Client: My target is a phage tail assembly protein from Alteromonadales, and the site is a largely helical surface with neighbouring loops.

The target sequence is: MTEIIKLTFPVTVDGHEYAELNMRRPKVRDRLMVDKADISESESEIRYFSHLCEVSPDIIEELDWSDFVKLREALQAFLVSRPSV

My starting antibody Fv is: VH: QVQLQQSGPGLVKPSQTLSLTCGISGDSVSSSNVAWNWLRQSPSRGLEWLGRTYVNLPELNDYAVSMKSRITINPDTSRNQFSLQLNSVTPEDTAVYYCARDYIEDPEIGVPYIDVWGRGTLVTVSS VL: QSVLTQPPSASGTPGQRVTISCSGSSSILGAGIVNWYQQVPGKPPKLLIYYNDRRPSGVSDRFSGSKSGTSASLAISGLQSEDEADYYCEALDLIRHTSVFGGGTKLTVL

A model of the two together, with the target as the first chain:
Amino acid sequence: MTEIIKLTFPVTVDGHEYAELNMRRPKVRDRLMVDKADISESESEIRYFSHLCEVSPDIIEELDWSDFVKLREALQAFLVSRPSV
Amino acid sequence: QVQLQQSGPGLVKPSQTLSLTCGISGDSVSSSNVAWNWLRQSPSRGLEWLGRTYVNLPELNDYAVSMKSRITINPDTSRNQFSLQLNSVTPEDTAVYYCARDYIEDPEIGVPYIDVWGRGTLVTVSS
Amino acid sequence: QSVLTQPPSASGTPGQRVTISCSGSSSILGAGIVNWYQQVPGKPPKLLIYYNDRRPSGVSDRFSGSKSGTSASLAISGLQSEDEADYYCEALDLIRHTSVFGGGTKLTVL
Repeated sequence: MTEIIKLTFPVTVDGHEYAELNMRRPKVRDRLMVDKADISESESEIRYFSHLCEVSPDIIEELDWSDFVKLREALQAFLVSRPSV
Repeated sequence: QVQLQQSGPGLVKPSQTLSLTCGISGDSVSSSNVAWNWLRQSPSRGLEWLGRTYVNLPELNDYAVSMKSRITINPDTSRNQFSLQLNSVTPEDTAVYYCARDYIEDPEIGVPYIDVWGRGTLVTVSS
Repeated sequence: QSVLTQPPSASGTPGQRVTISCSGSSSILGAGIVNWYQQVPGKPPKLLIYYNDRRPSGVSDRFSGSKSGTSASLAISGLQSEDEADYYCEALDLIRHTSVFGGGTKLTVL
């Protein structure tokens, strides 16, 4: 299952334009990959979204703040959108 | 029903180690859908989360940033309990200490929430 | 220097609806989920709301939670005298699962 995040402000990195990102449902393994780095909260979040969207961290770092917030909203929708499990 | 029973000394001298134990009834410390927390509550600092241990996935253990250099949380499967050690205490560590269980509703996602609290133990740090 | 800000007190009369706010930075509330706890004097906290707006079994439907951006709210409808307690919000980071708590709100039922 993936969530499509349309970017209000497309990003261009290395000559490639991204107008949307596709976030997959997180698993515990995704946290283990980030936690091993022993990095700051901001860096952890960037790496986590990079893993879930399967893009370079550079893409995440270049997002407009309003589009970055959409990634947080998508993550919460995965985690709290299933009330009956 | 799950109950958490805390024990340990209520008075600790400055620079010493605060040690508490939390006994578990109605559940196993090694259950796969749970994690185990220590928290504290004081008038000056309010409620503070101190740290969490996962018996079956210890790579996810973590502690509050302010506590990382002084805190140890250890499970004991043979006694069905877990412990807190807080080194080098000062009077600012005076608080009611709580142990608590996290429940993990979806084991694939692993997001916990505290569903059971112990009764709390007042620990005073004073000369 | 409070990471999560709650009003220190709130009040209402029986039967009224009262809301208790919890606010914080984008990196704390925007990046996390909110849980709420009730603490009756002399007792430990008790889970009231988890995952922003869910009630555990045994919690009255008079309690509801919501979260929007950098703000969260606990609502208590049909206020009763036994609702007189302290109420705490907690923000849980969704990646590292670290937690911070609000300063608490003392609810008085007049």

Consultant: The structures and outcomes here are computed, so experiments might show something different. Numbering runs sequentially along each chain. Binder residues carry VH or VL, and unprefixed residues are the target's.

Client: How would affinity compare with VL G30K/L94K?

Consultant: Far lower, by prediction. VL L94 in CDR-L3 rests against Q76 and L79, while VL G30 grazes R72 and Q76. The variant has no reliable pose, so I can only infer that lysine suits this partly greasy, partly positive patch poorly.

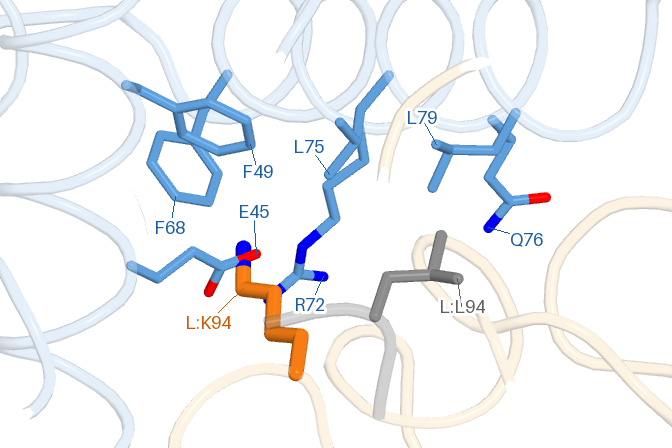
VL L94K overlaid on the earlier pose, with the old side chain gray, the new orange, and target residues including L75 and L79 blue. Throughout, dashed lines are the polar contacts of just the one model drawn; the text goes by what most predictions agree on, which may be fewer bonds.

Client: Which way would binding move with VH L60Y/VL A31D?

Consultant: Downward, the model suggests. In CDR-H2, tyrosine keeps leucine's contact with L32 but trades R31 for V28. The CDR-L1 aspartate forms a salt bridge with R72 but sits beside E45, where repulsion may offset that gain.

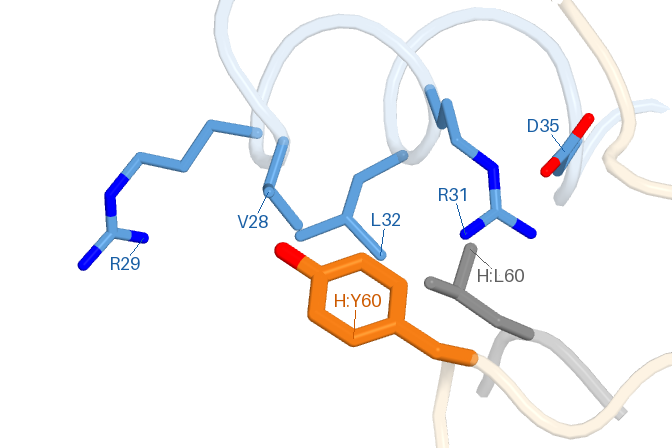
VH L60Y beside V28, R31 and L32.

Client: Is VH L60E/VL I33R likely to reinforce the interaction?

Consultant: No, it is predicted to undermine it severely. Charges replace a leucine lying against R31 and L32 and an isoleucine skimming V80. Losing hydrophobic surface may be responsible, but there is no dependable pose to inspect.

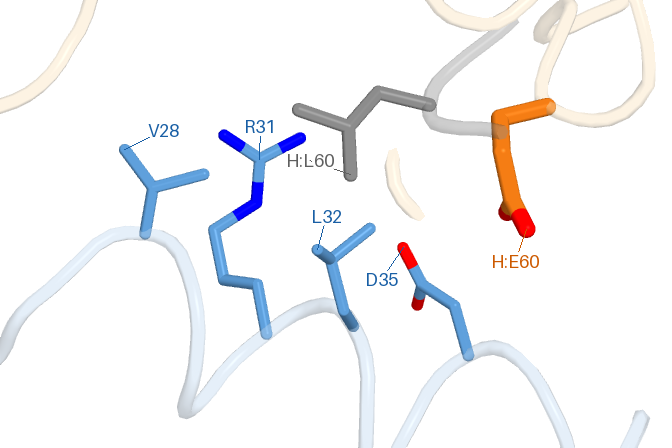
VH L60E overlaid on the earlier pose, near R31, L32 and D35.

Client: Does VL G32E/Y51R make a weaker binder?

Consultant: Yes, much weaker in the prediction. VL Y51 in CDR-L2 covers V80, whereas arginine hardly reaches L79. VL E32 keeps the backbone hydrogen bond to Q76, but VL S26 loses its bonds to R72. Either swap could be responsible.

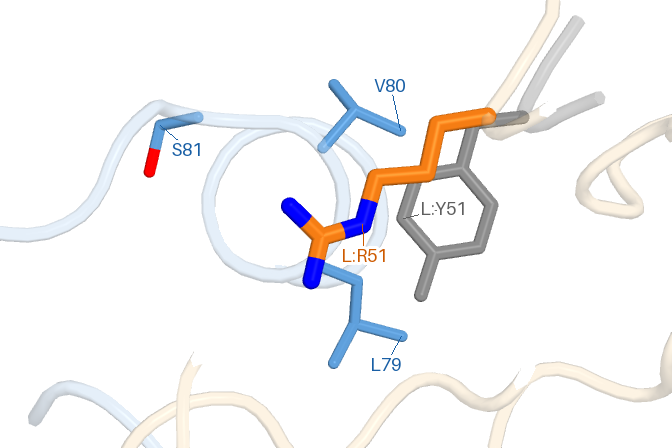
VL Y51R beside L79, V80 and S81.

Client: Should I expect VL R54Q/D93H to leave binding intact, or change it?

Consultant: Expect a change for the better. Glutamine gives up arginine's hydrogen bonds to the V80 and R82 backbone, but histidine removes a CDR-L3 negative charge near E41, and that relief plausibly outweighs the loss. VL I33 also gains contact with L79. This becomes the best design so far, and we build on it.

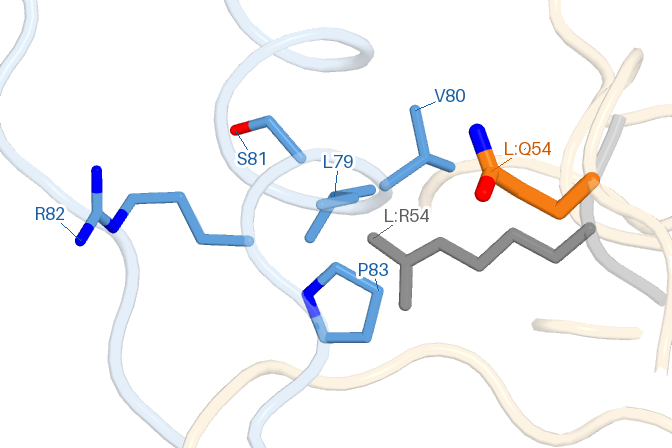
VL R54Q beside V80, R82 and P83.

Client: Summarise the consequence of VL Y51I/R96N.

Consultant: Reduced predicted binding. Isoleucine still meets V80. VL R96 in CDR-L3 hydrogen-bonds to S44 and the backbone of K36 and I39, and asparagine, probably too short, loses those bonds.

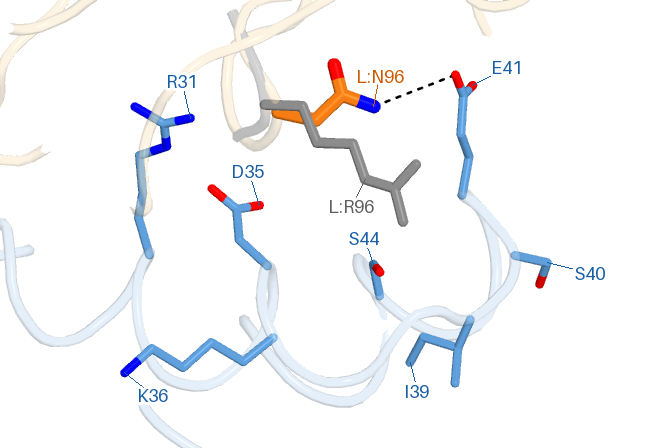
VL R96N near K36, I39 and S44.

Client: Imagine adding only VH Y103H/VL G30K. How would affinity compare?

Consultant: It is modelled as lower. Neither residue at VH 103 steadily touches the target. The CDR-L1 lysine merely brushes V69 and Q76, and VL S26 loses its bonds to R72, suggesting a disturbed loop.

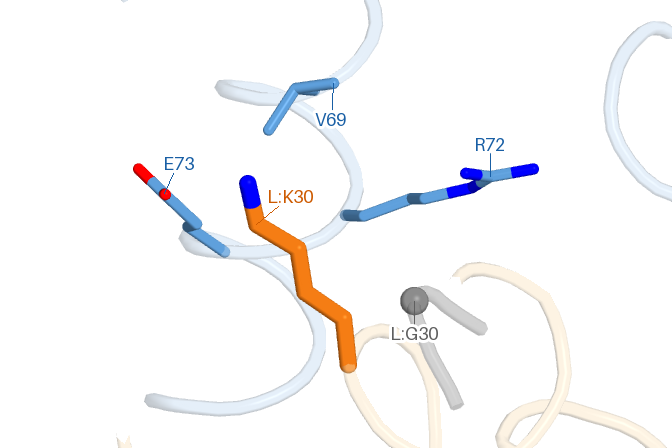
VL G30K near V69, R72 and E73.

Client: Where would binding go with VH V111I/VL R96S?

Consultant: Most likely downward, by prediction. In CDR-H3, isoleucine meets L79 as valine does. Serine bonds to E41 and, through its backbone, R31, but these may not replace arginine's links to K36, I39 and S44.

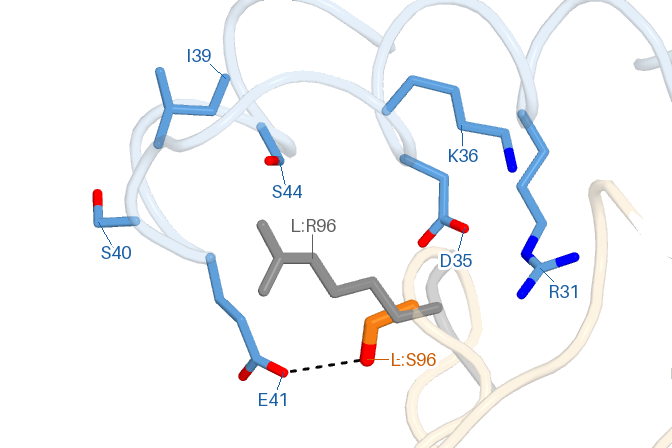
VL R96S near R31, K36, E41 and S44.

Client: Would VH V111G/VL L94T reinforce the interaction?

Consultant: No, the model has it undermined. Glycine nearly lets go of L79, and threonine keeps Q76 and L79 but loses leucine's reach to R72 and L75. Both swaps shrink the hydrophobic cover on this helix, a likely cost.

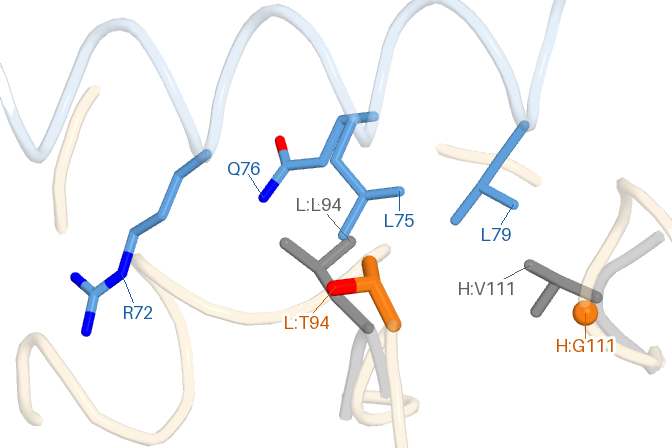
VL L94T and VH V111G beside R72, L75, Q76 and L79.

Client: Does VH L57F/VL H93N weaken the binder?

Consultant: No, predicted binding is about the same, so neither swap is kept. Phenylalanine sits more fully against V28, though hydrogen bonds disappear elsewhere. Asparagine, like histidine, only grazes E41, which fits the idea that avoiding negative charge is what matters there.

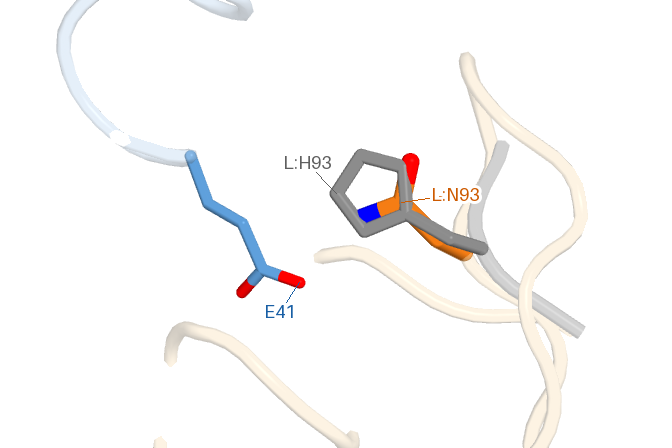
VL H93N beside E41.

Client: Would VH L60I/VL G30S change binding or leave it intact?

Consultant: It is expected to stay roughly intact, and the best design so far stands. Isoleucine holds L32 but releases R31 and K36. Serine gains a hydrogen bond to R72 while VL S26 loses one, so gains and losses may balance.

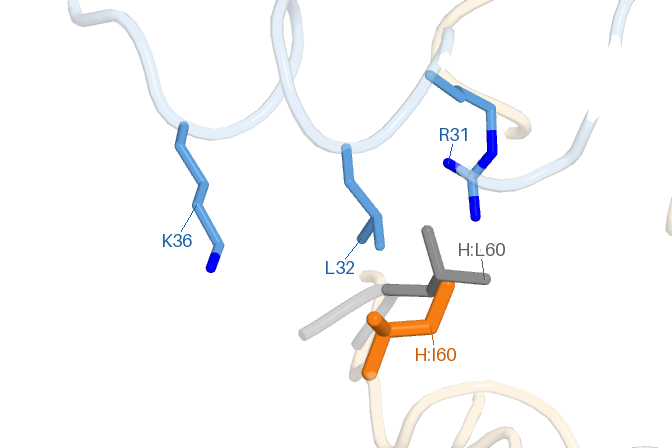
VH L60I beside R31, L32 and K36.

Client: What is the consequence of VH E105F/VL G30A?

Consultant: Reduced binding in the model. Phenylalanine finds R82 and P83, where glutamate has no lasting contact, and alanine only skims R72 and Q76. Lost backbone bonds from VL S26 to R72 and VH N61 to K36 may outweigh the new packing.

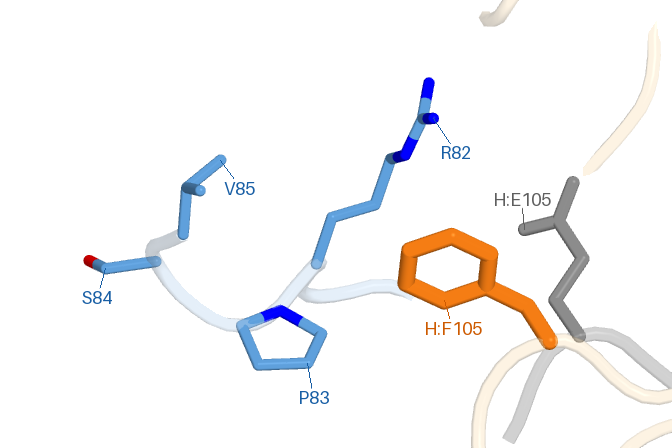
VH E105F beside R82 and P83.

Client: How would affinity compare after VL L94Q/I95N?

Consultant: Predicted affinity is far lower. Glutamine bonds to E45 but keeps only L75 of leucine's packing partners. Asparagine retains Y48 and the backbone bond to R31, yet loses isoleucine's packing against E45. This surface appears to want hydrophobic side chains from CDR-L3.

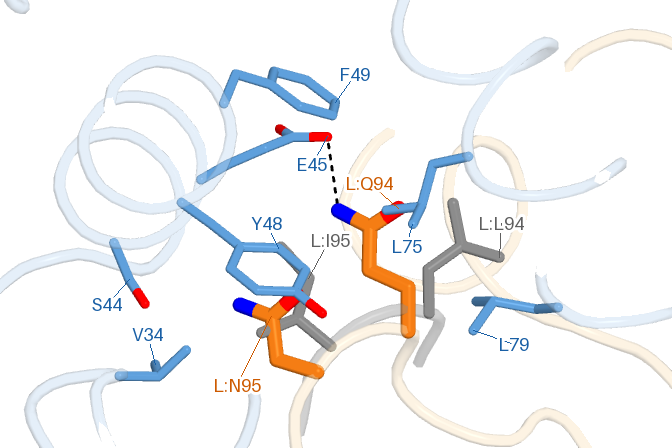
VL L94Q/I95N among E45, Y48, L75 and L79.

Client: If the design acquires VL I33M/R96D, which way does binding move?

Consultant: Downward, the prediction says. Methionine keeps Q76 and L79 but loses V80. Aspartate forfeits arginine's hydrogen bonds and puts negative charge near E41, which probably repels it.

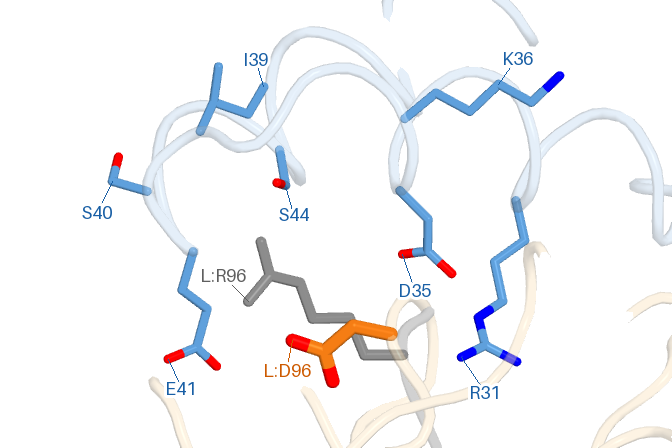
VL R96D near K36, E41 and S44.

Client: Is VH E105D/VL A31H likely to strengthen the interaction?

Consultant: No, it is predicted to weaken it. Aspartate gains a salt bridge with R82, and histidine hydrogen-bonds to E45, which alanine only grazes. Although VH N61 loses its bond to K36, the contacts don't really explain this round.

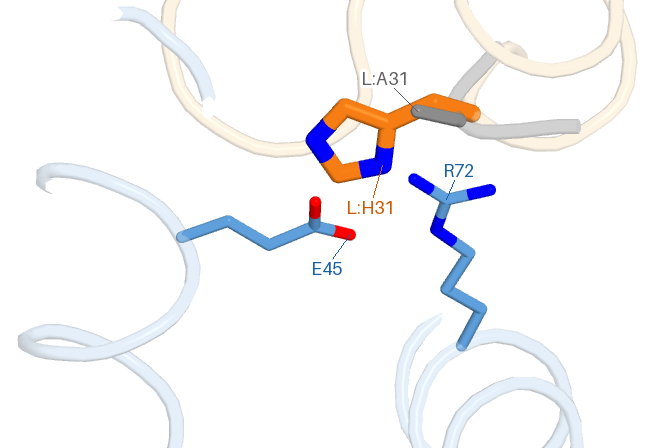
VL A31H beside E45 and R72.

Client: Does VL Q54R/H97F make a weaker binder?

Consultant: No, a stronger one by prediction, and it becomes the best design so far. The restored arginine bonds to the V80 backbone and lies against R82 despite their like charges. Phenylalanine loses histidine's hydrogen bond to R31 but stays against it, as aromatic rings often do with arginine. Either swap could supply the gain.

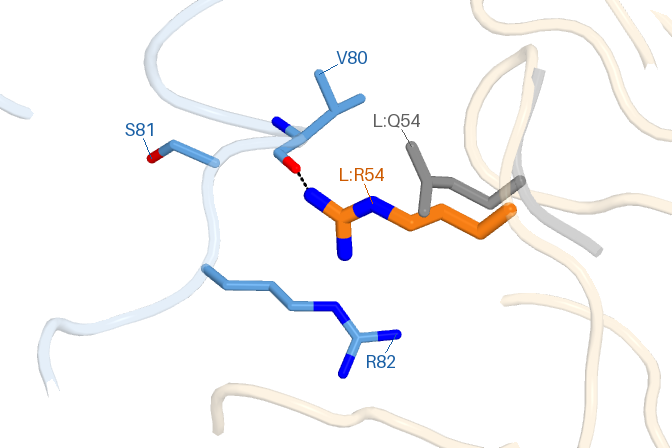
VL Q54R beside V80, S81 and R82.

Client: Should I expect VH G110L/VL I28Y to change binding?

Consultant: Yes, expect a change for the worse. Leucine settles against V28, which glycine only brushes, and VL 28 has no steady contact either way. VH I109 loses R25 and VL S26 loses a bond to R72, so the added bulk may shift the loops.

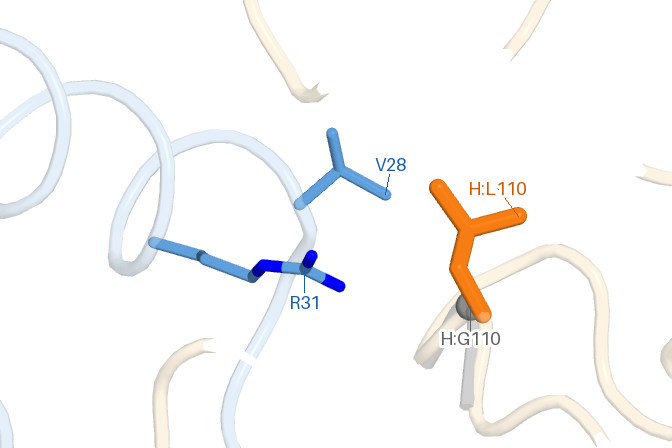
VH G110L beside V28 and R31.

Client: Which design comes out best overall?

Consultant: The one carrying VL D93H/H97F, with VL R54 back as it began. It is predicted to bind far better than the start, with a confidently modelled interface.

Its sequence is: VH: QVQLQQSGPGLVKPSQTLSLTCGISGDSVSSSNVAWNWLRQSPSRGLEWLGRTYVNLPELNDYAVSMKSRITINPDTSRNQFSLQLNSVTPEDTAVYYCARDYIEDPEIGVPYIDVWGRGTLVTVSS VL: QSVLTQPPSASGTPGQRVTISCSGSSSILGAGIVNWYQQVPGKPPKLLIYYNDRRPSGVSDRFSGSKSGTSASLAISGLQSEDEADYYCEALHLIRFTSVFGGGTKLTVL

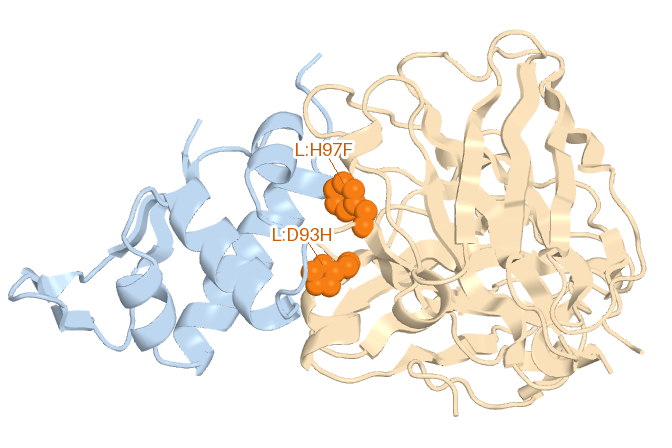
The whole final complex, target pale blue and binder pale orange, with VL D93H/H97F as orange spheres.

Client: So what does this target want from a binder?

Consultant: The predictions favor hydrophobic cover around Y48, L75, L79 and V80, supplied by VL L94, VL I95, VL I33, VL Y51 and VH V111. They also favor leucine or isoleucine at VH 60 against L32, phenylalanine at VL 97 against R31, arginine at VL 96, and a neutral residue at VL 93 beside E41. Around that core, VL S26 bonds to R72, while VH D106 and VH E108 pair with R25 and K27.

They disfavor polar or charged replacements in the hydrophobic patch, acids near E41, and lysine at VL 30. Because the swaps come in pairs, each single-position preference remains an inference.